# Minibinder mutations against a Streptomyces tautomerase family protein

The target is a tautomerase family protein from an unclassified Streptomyces.

Target sequence: MPMLDVYIPTGALAPDAERTLMDELTSILLRAEGADPSNAFARQISWAFLHRPEVFVAGAIPEKPHYRVIAGVPEGQLNGAAKKQQLVAEVTDAIVRAEGANDEKAQDRVWVFPLEIPEGHWGSFGSIQSLADILGAAIGDADKGRGVAQHRIAQSRQERGLPTA

Starting binder: PPLDRYEVLERVLEEEDFPYLSLTSAEFDEFWDEFEAADGDEDAAIRRFRRALARIRRRRRRQ

Folding the sequences together gives this model.
């Protein structure tokens, strides 16, 4: 059950390229969660919100478009620094390709924020959704969904511990 | 330290680029049975999980 907030200034992308980008970003985030990006149910619960920002860089209107993506998943669904790095790289590359500006510094105009929503904080369809319930529905087994959820949440929390000297 | 069946499963699925959320309940049980048969031997668990995943992929190609 992923969500995307995609910030694309008006006119930055051609309409067809933008539609293709939004579909590609959905697939990228689903894959990062460990889902099959072609699964119809997984796609139906993958929402993306397209925003049209006025962007200021160093307090001024920039000459070239600047983009932001917030990629939201439930806690435990994006474990490991390597997985977060891959997501950032893939999203950045997809936006650079969609822009098509032949600008070797185009990646410098893209920010990507992988965001884990804390367990107990995901509200959808009028209720708080637990990771155990989400995974139990996907697997078709409540006990397995709970077991996977417990492991993944514990792993995420362990990875967010403070560095030792 | 004791083997963690979830860590072994995630390792094998990531190596094989297999989406773990596409596993069915019966397929999870197949891995858990292989984990028990490995009896705490990590290398055996990994080999058994790779073979189980290969079986799963073969069954899915016939469908």
């Amino acid at each position: 059950m992923p969500m995307l907030d995609v910030y694309i200034p008006t006119g930055a992308l051609a309409p067809d390229a933008e539609r293709t980008l939004m579909d590609e970003l959905t697939s990228i985030l689903l894959r990062a969660e460990g889902a099959d990006p072609s699964n119809a149910f997984a796609r139906q619960i993958s929402w993306a919100f397209l925003h049209r920002p006025e962007v200021f860089v160093a307090g001024a209107i920039p000459e070239k478009p600047h983009y932001r993506v917030i990629a939201g998943v439930p806690e435990g669904q994006l474990n490991g620094a390597a997985k977060k790095q891959q997501l950032v790289a893939e999203v950045t590359d997809a936006i650079v390709r969609a822009e098509g500006a032949n600008d070797e510094k185009a990646q410098d105009r893209v920010w990507v924020f992988p965001l884990e929503i804390p367990e107990g904080h995901w509200g959808s369809f009028g209720s708080i959704q637990s990771l155990a319930d989400i995974l139990g529905a996907a697997i078709g087994d409540a006990d397995k969904g709970r077991g996977v959820a417990q492991h993944r949440i514990a792993q995420s929390r362990q990875e967010r511990g403070l560095p030792t000297a | 330290p004791p083997l963690d069946r979830y860590e072994v499963l995630e390792r094998v699925l990531e190596e094989e680029d297999f989406p773990y959320l596409s596993l069915t309940s019966a397929e999870f049980d197949e891995f858990w049975d292989e984990f028990e048969a490995a009896d705490g031997d990590e290398d055996a668990a990994i080999r058994r999980f790779r073979r189980a995943l290969a079986r799963i992929r073969r069954r899915r190609r016939r469908q």

All structures and binding outcomes here come from prediction, not measurement.

## The two contact helices

Q: How does the binder's F28V+D29L change affect the predicted favourability of binding?

A: It falls sharply. Binder F28 rests against target I139, K144 and V148, while D29 forms a salt bridge with K144. The variant has no reliable placement, and either mutation could be responsible.

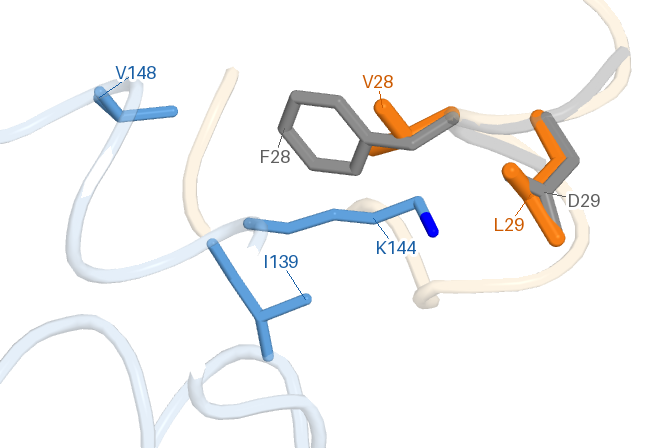
F28V+D29L overlaid on the earlier pose, with old side chains gray, new ones orange, and target I139, K144 and V148 blue. Throughout, dashed lines are the polar contacts of just the one model drawn; some don't hold up in repeat predictions, and the text doesn't count them.

Q: Is E7D predicted to bind better or worse than the starting design?

A: Better. E7 only grazes target H151, whereas the shorter aspartate hydrogen-bonds to it, perhaps because its carboxylate is better placed. Binder E10 also gains a hydrogen bond to target Q155. This design becomes the current lead.

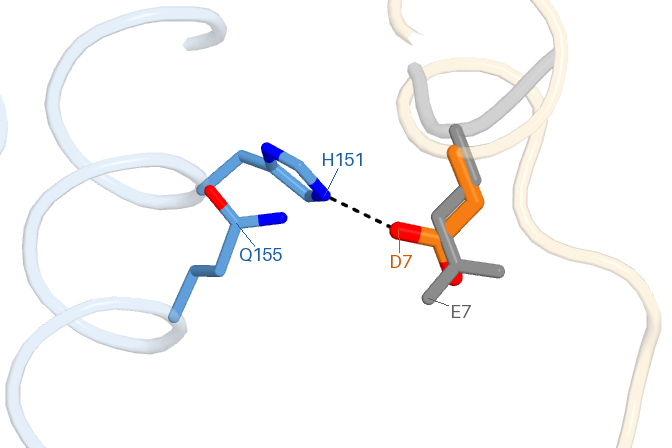
E7D with target H151 and Q155.

Q: Stronger or weaker: which describes modelled binding with D29Q?

A: Much weaker. Neutral glutamine gives up the salt bridge to target K144, suggesting that the charge matters. Binder E10, Y20 and S25 also lose hydrogen bonds.

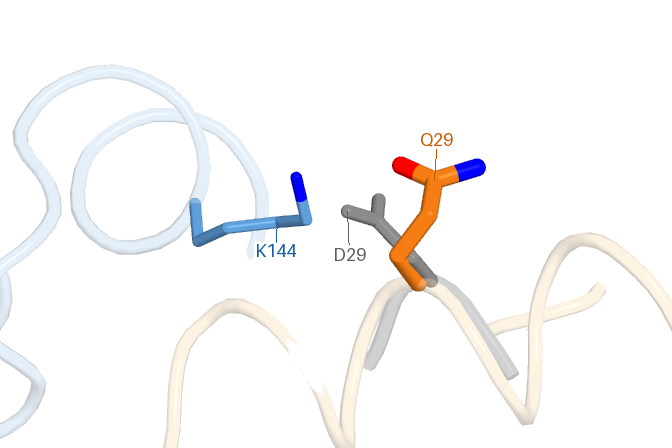
D29Q with target K144.

## The loop and its flanking helices

Q: What does P19T+Y20K do to the computed favourability of binding?

A: It drops steeply. In the binder's loop, P19 lies against target A35 and D36. Y20 contacts target G34, V148 and R152, and hydrogen-bonds to Q77, R152 and the G34 backbone. Replacing both leaves no dependable pose.

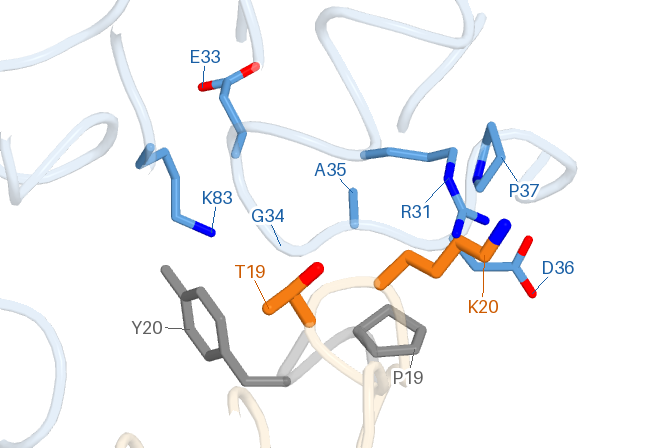
P19T+Y20K overlaid on the earlier pose, near target G34, A35, D36 and K83.

Q: Should E10Y+Y20K be expected to bind better or worse than the current lead?

A: Far worse. Binder position 10 trades its salt bridge to target R152 and hydrogen bond to Q155 for packing against H151. K20 keeps the backbone bond but loses the ring's contacts and sits near target K83, probably repelling it.

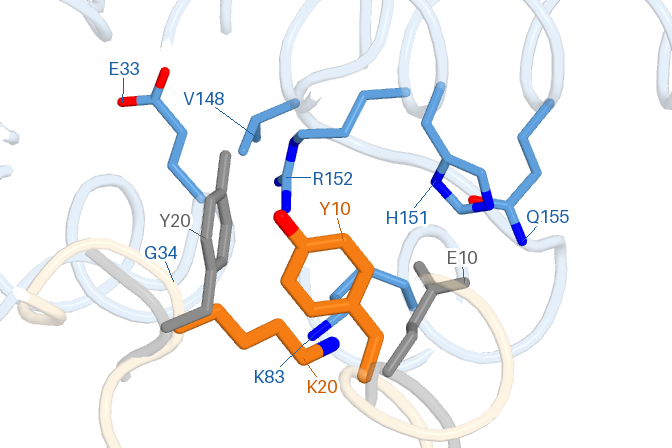
E10Y+Y20K with target G34, K83, H151 and R152.

Q: Is predicted binding stronger or weaker with Y6A+D17T?

A: Much weaker. Y6, on the binder's first helix, covers target G147, V148 and H151, while alanine reaches only H151. D17T removes the loop's salt bridge to target R31, and neighbouring contacts also disappear.

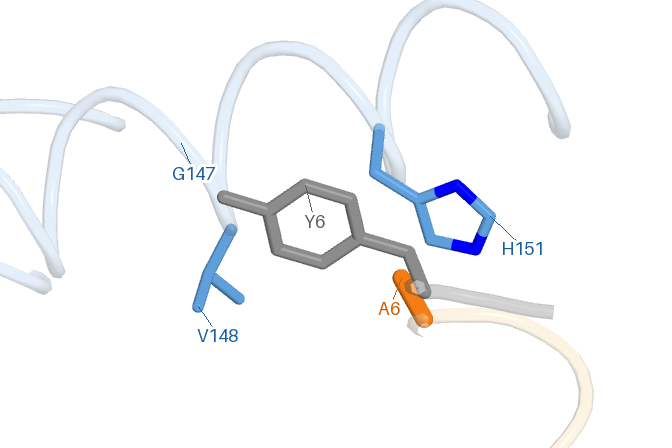
Y6A with target G147, V148 and H151.

Q: How does modelled binding favourability respond to Y6N+S25R?

A: It falls greatly. The Y6 ring is gone, and long, positive arginine replaces a serine that hydrogen-bonds to target D141 and K144. Either may explain why no convincing complex emerges.

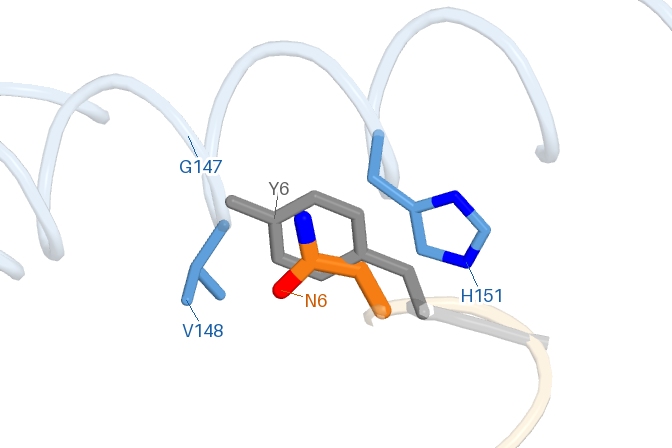
Y6N with target G147, V148 and H151.

Q: Does Y6R+L23F leave predicted binding better or worse?

A: Far worse. Arginine replaces the ring lying over target G147, V148 and H151, and phenylalanine enlarges a loop residue that only brushes target I139. The resulting pose is uncertain, and neither mutation is isolated.

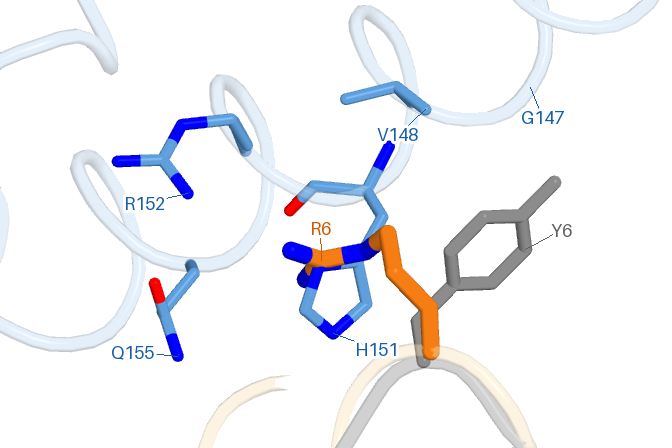
Y6R overlaid on the earlier pose, near target G147, V148, H151 and R152.

Q: Is computed binding stronger or weaker with S25T?

A: Much weaker. On the binder's second helix, threonine keeps the hydrogen bond to target D141 but loses that to K144. Binder E10 and Y20 also lose hydrogen bonds, so the added methyl group may displace the wider interface.

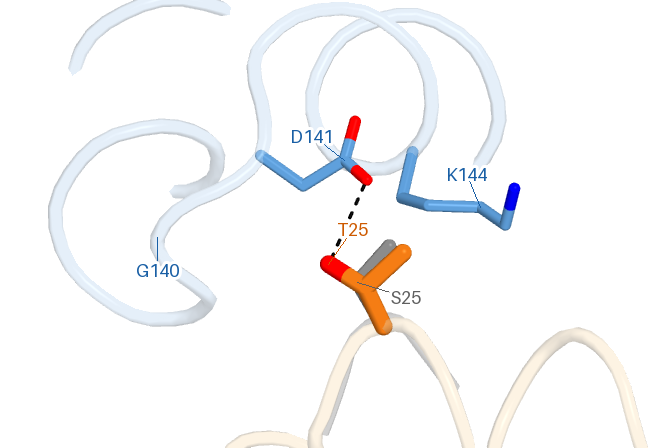
S25T with target G140, D141 and K144.

Q: How does D17S affect the predicted favourability of binding?

A: It is about unchanged. The salt bridge to target R31 disappears and so seems dispensable, which points toward Y6A as the main cost in Y6A+D17T. The current lead stays.

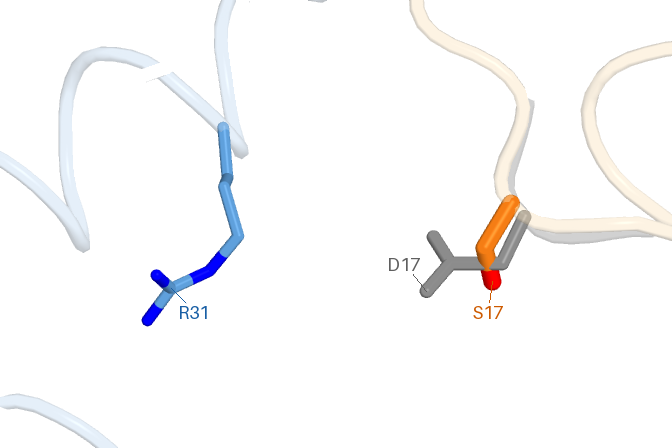
D17S with target R31.

Q: Is S25G+R60H modelled to bind better or worse than the current lead?

A: Better. Glycine gives up serine's hydrogen bonds and only skims target I139, D141 and K144. Position 60, on the binder's third helix, makes no lasting contact before or after. The contacts do not explain the gain. Both mutations carry forward.

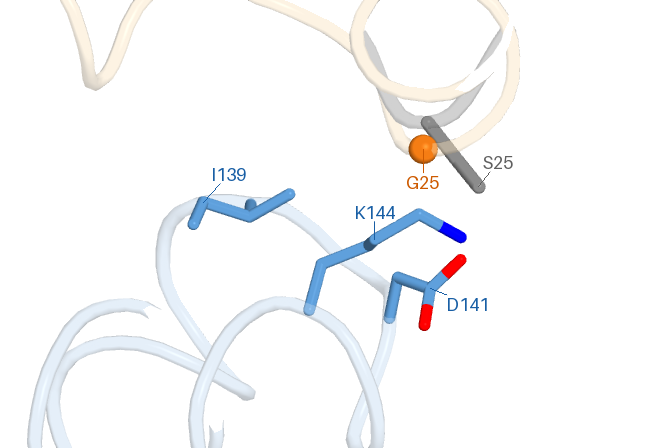
S25G with target I139, D141 and K144.

Q: Stronger or weaker: what is the binding prediction for E14K+D17N?

A: Weaker. In the current lead, E14 just reaches target K83 and D17 has no persistent partner. Neither replacement holds a contact, although binder L21 gains target A138. Repulsion between the new lysine and K83 is one possible cause.

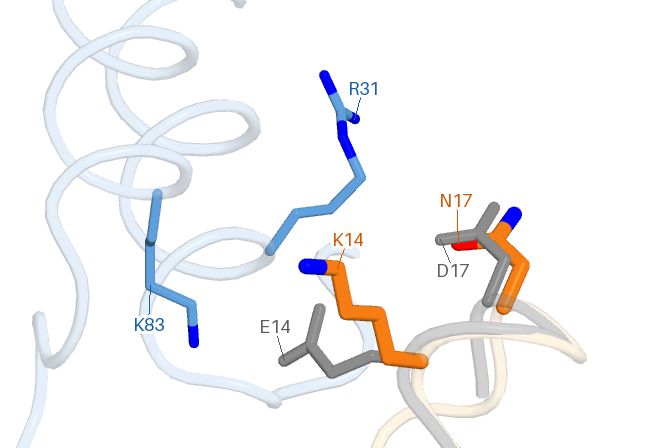
E14K+D17N with target R31 and K83.

## The loop's centre and the binder's periphery

Q: What happens to computed binding favourability with Y20L+E27D?

A: It goes up. Leucine keeps the backbone bond to target G34 and the packing against V148, but loses tyrosine's hydrogen bonds to Q77 and R152. Binder L21 gains target A138, hinting that the loop settles more snugly. Position 27 makes no steady contact, though its contribution is not isolated. Both mutations join the current lead.

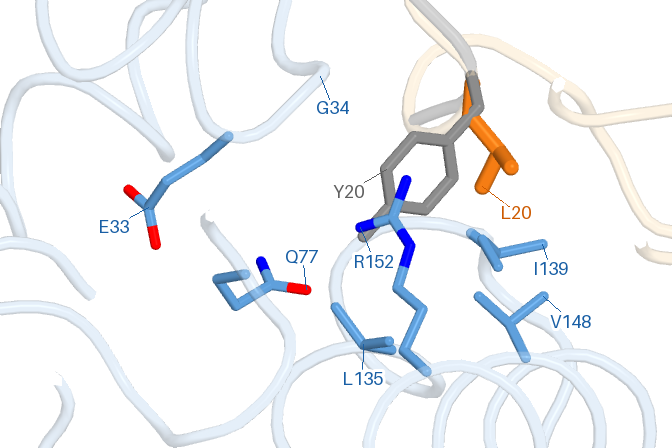
Y20L with target G34, Q77, V148 and R152.

Q: Does D39G make expected binding better or worse?

A: Neither; it looks about equal. This binder loop position does not engage the target with either residue, and the mutation is not kept.

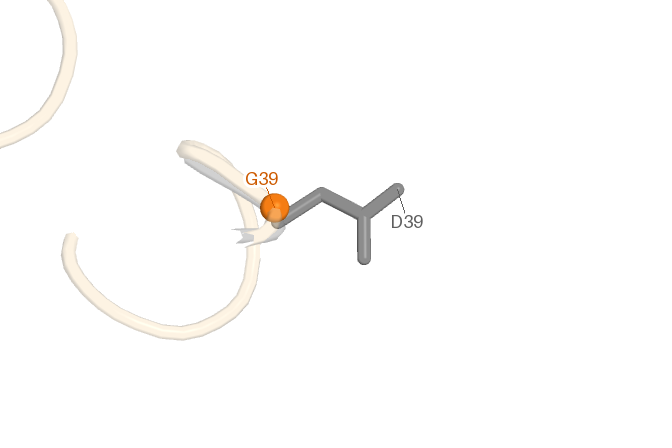
D39G, with no target residue near enough to draw.

Q: Is modelled binding stronger or weaker with L21K+F28L?

A: Much weaker. Binder L21 nestles against target G34, A35, L135, A138 and I139, and F28 against I139, K144 and V148. The variant cannot be placed reliably, plausibly because it adds charge and removes a ring at a largely nonpolar patch.

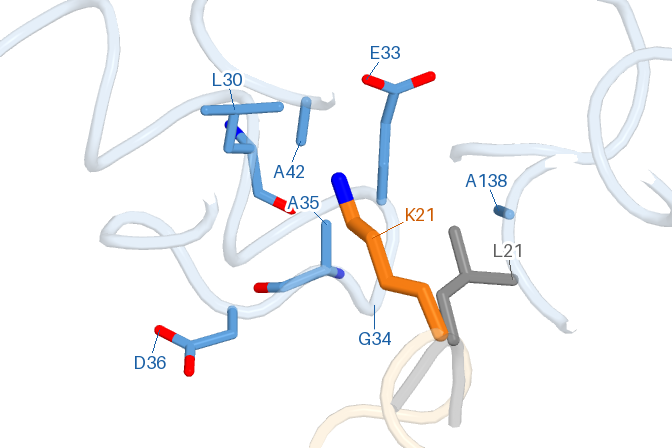
L21K overlaid on the earlier pose, near target G34, A35 and A138.

Q: How does P19Y+T24I change the predicted favourability of binding?

A: It goes down. Tyrosine keeps proline's partners and adds target R31, G34 and P37, while binder position 24 still only grazes target I139. However, binder E14 loses a salt bridge to target K83, and L21 loses target A138. These losses may outweigh the extra packing.

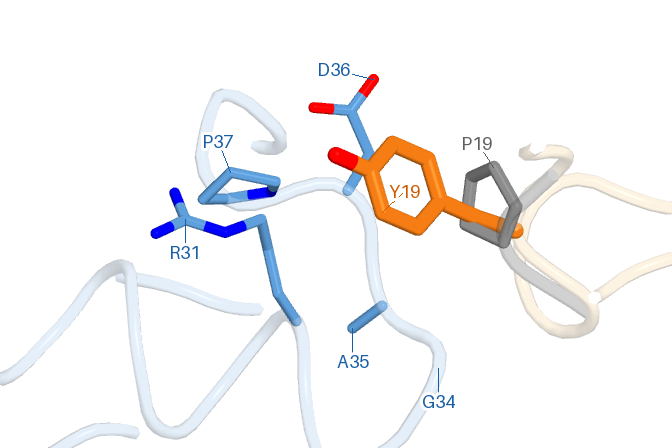
P19Y with target R31, G34, A35, D36 and P37.

## The whole interface

The best design carries E7D+Y20L+S25G+E27D+R60H. It has a confidently modelled interface and is predicted to bind far better than the start.

Final binder: PPLDRYDVLERVLEEEDFPLLSLTGADFDEFWDEFEAADGDEDAAIRRFRRALARIRRRHRRQ

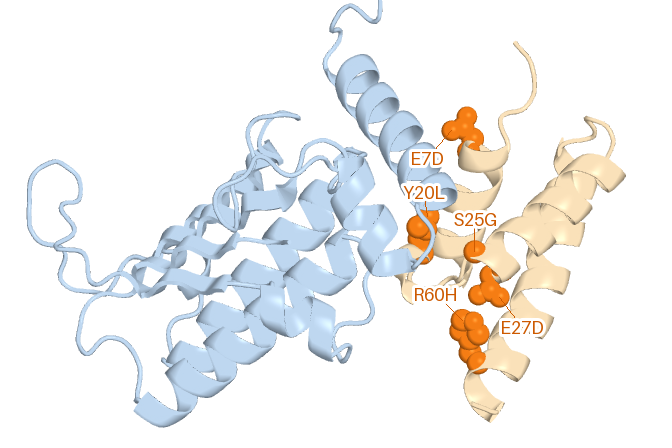
The final complex, with the target pale blue, the binder pale orange and mutated side chains as orange spheres.

The predictions favor a largely nonpolar centre. Binder L20 and L21 bond through their backbones to target G34, with L20 against target V148 and L21 against L135, A138 and I139. Beside them, binder P19 meets target A35 and D36, and aromatic Y6 and F28 flank target V148. Support for these side chains comes only from paired mutations.

Around this centre, the predictions favor acidic binder residues: D7 facing target H151, E10 facing R152, E14 facing K83 and D29 facing K144. Single mutations support D7 and D29 directly. Binder position 25 fares best small, while 17 and 39 tolerate serine and glycine respectively.

The models argue against neutralising D29 or enlarging position 25 beyond serine and, less directly, against removing the rings at 6 and 28 or placing lysine at 14, 20 or 21.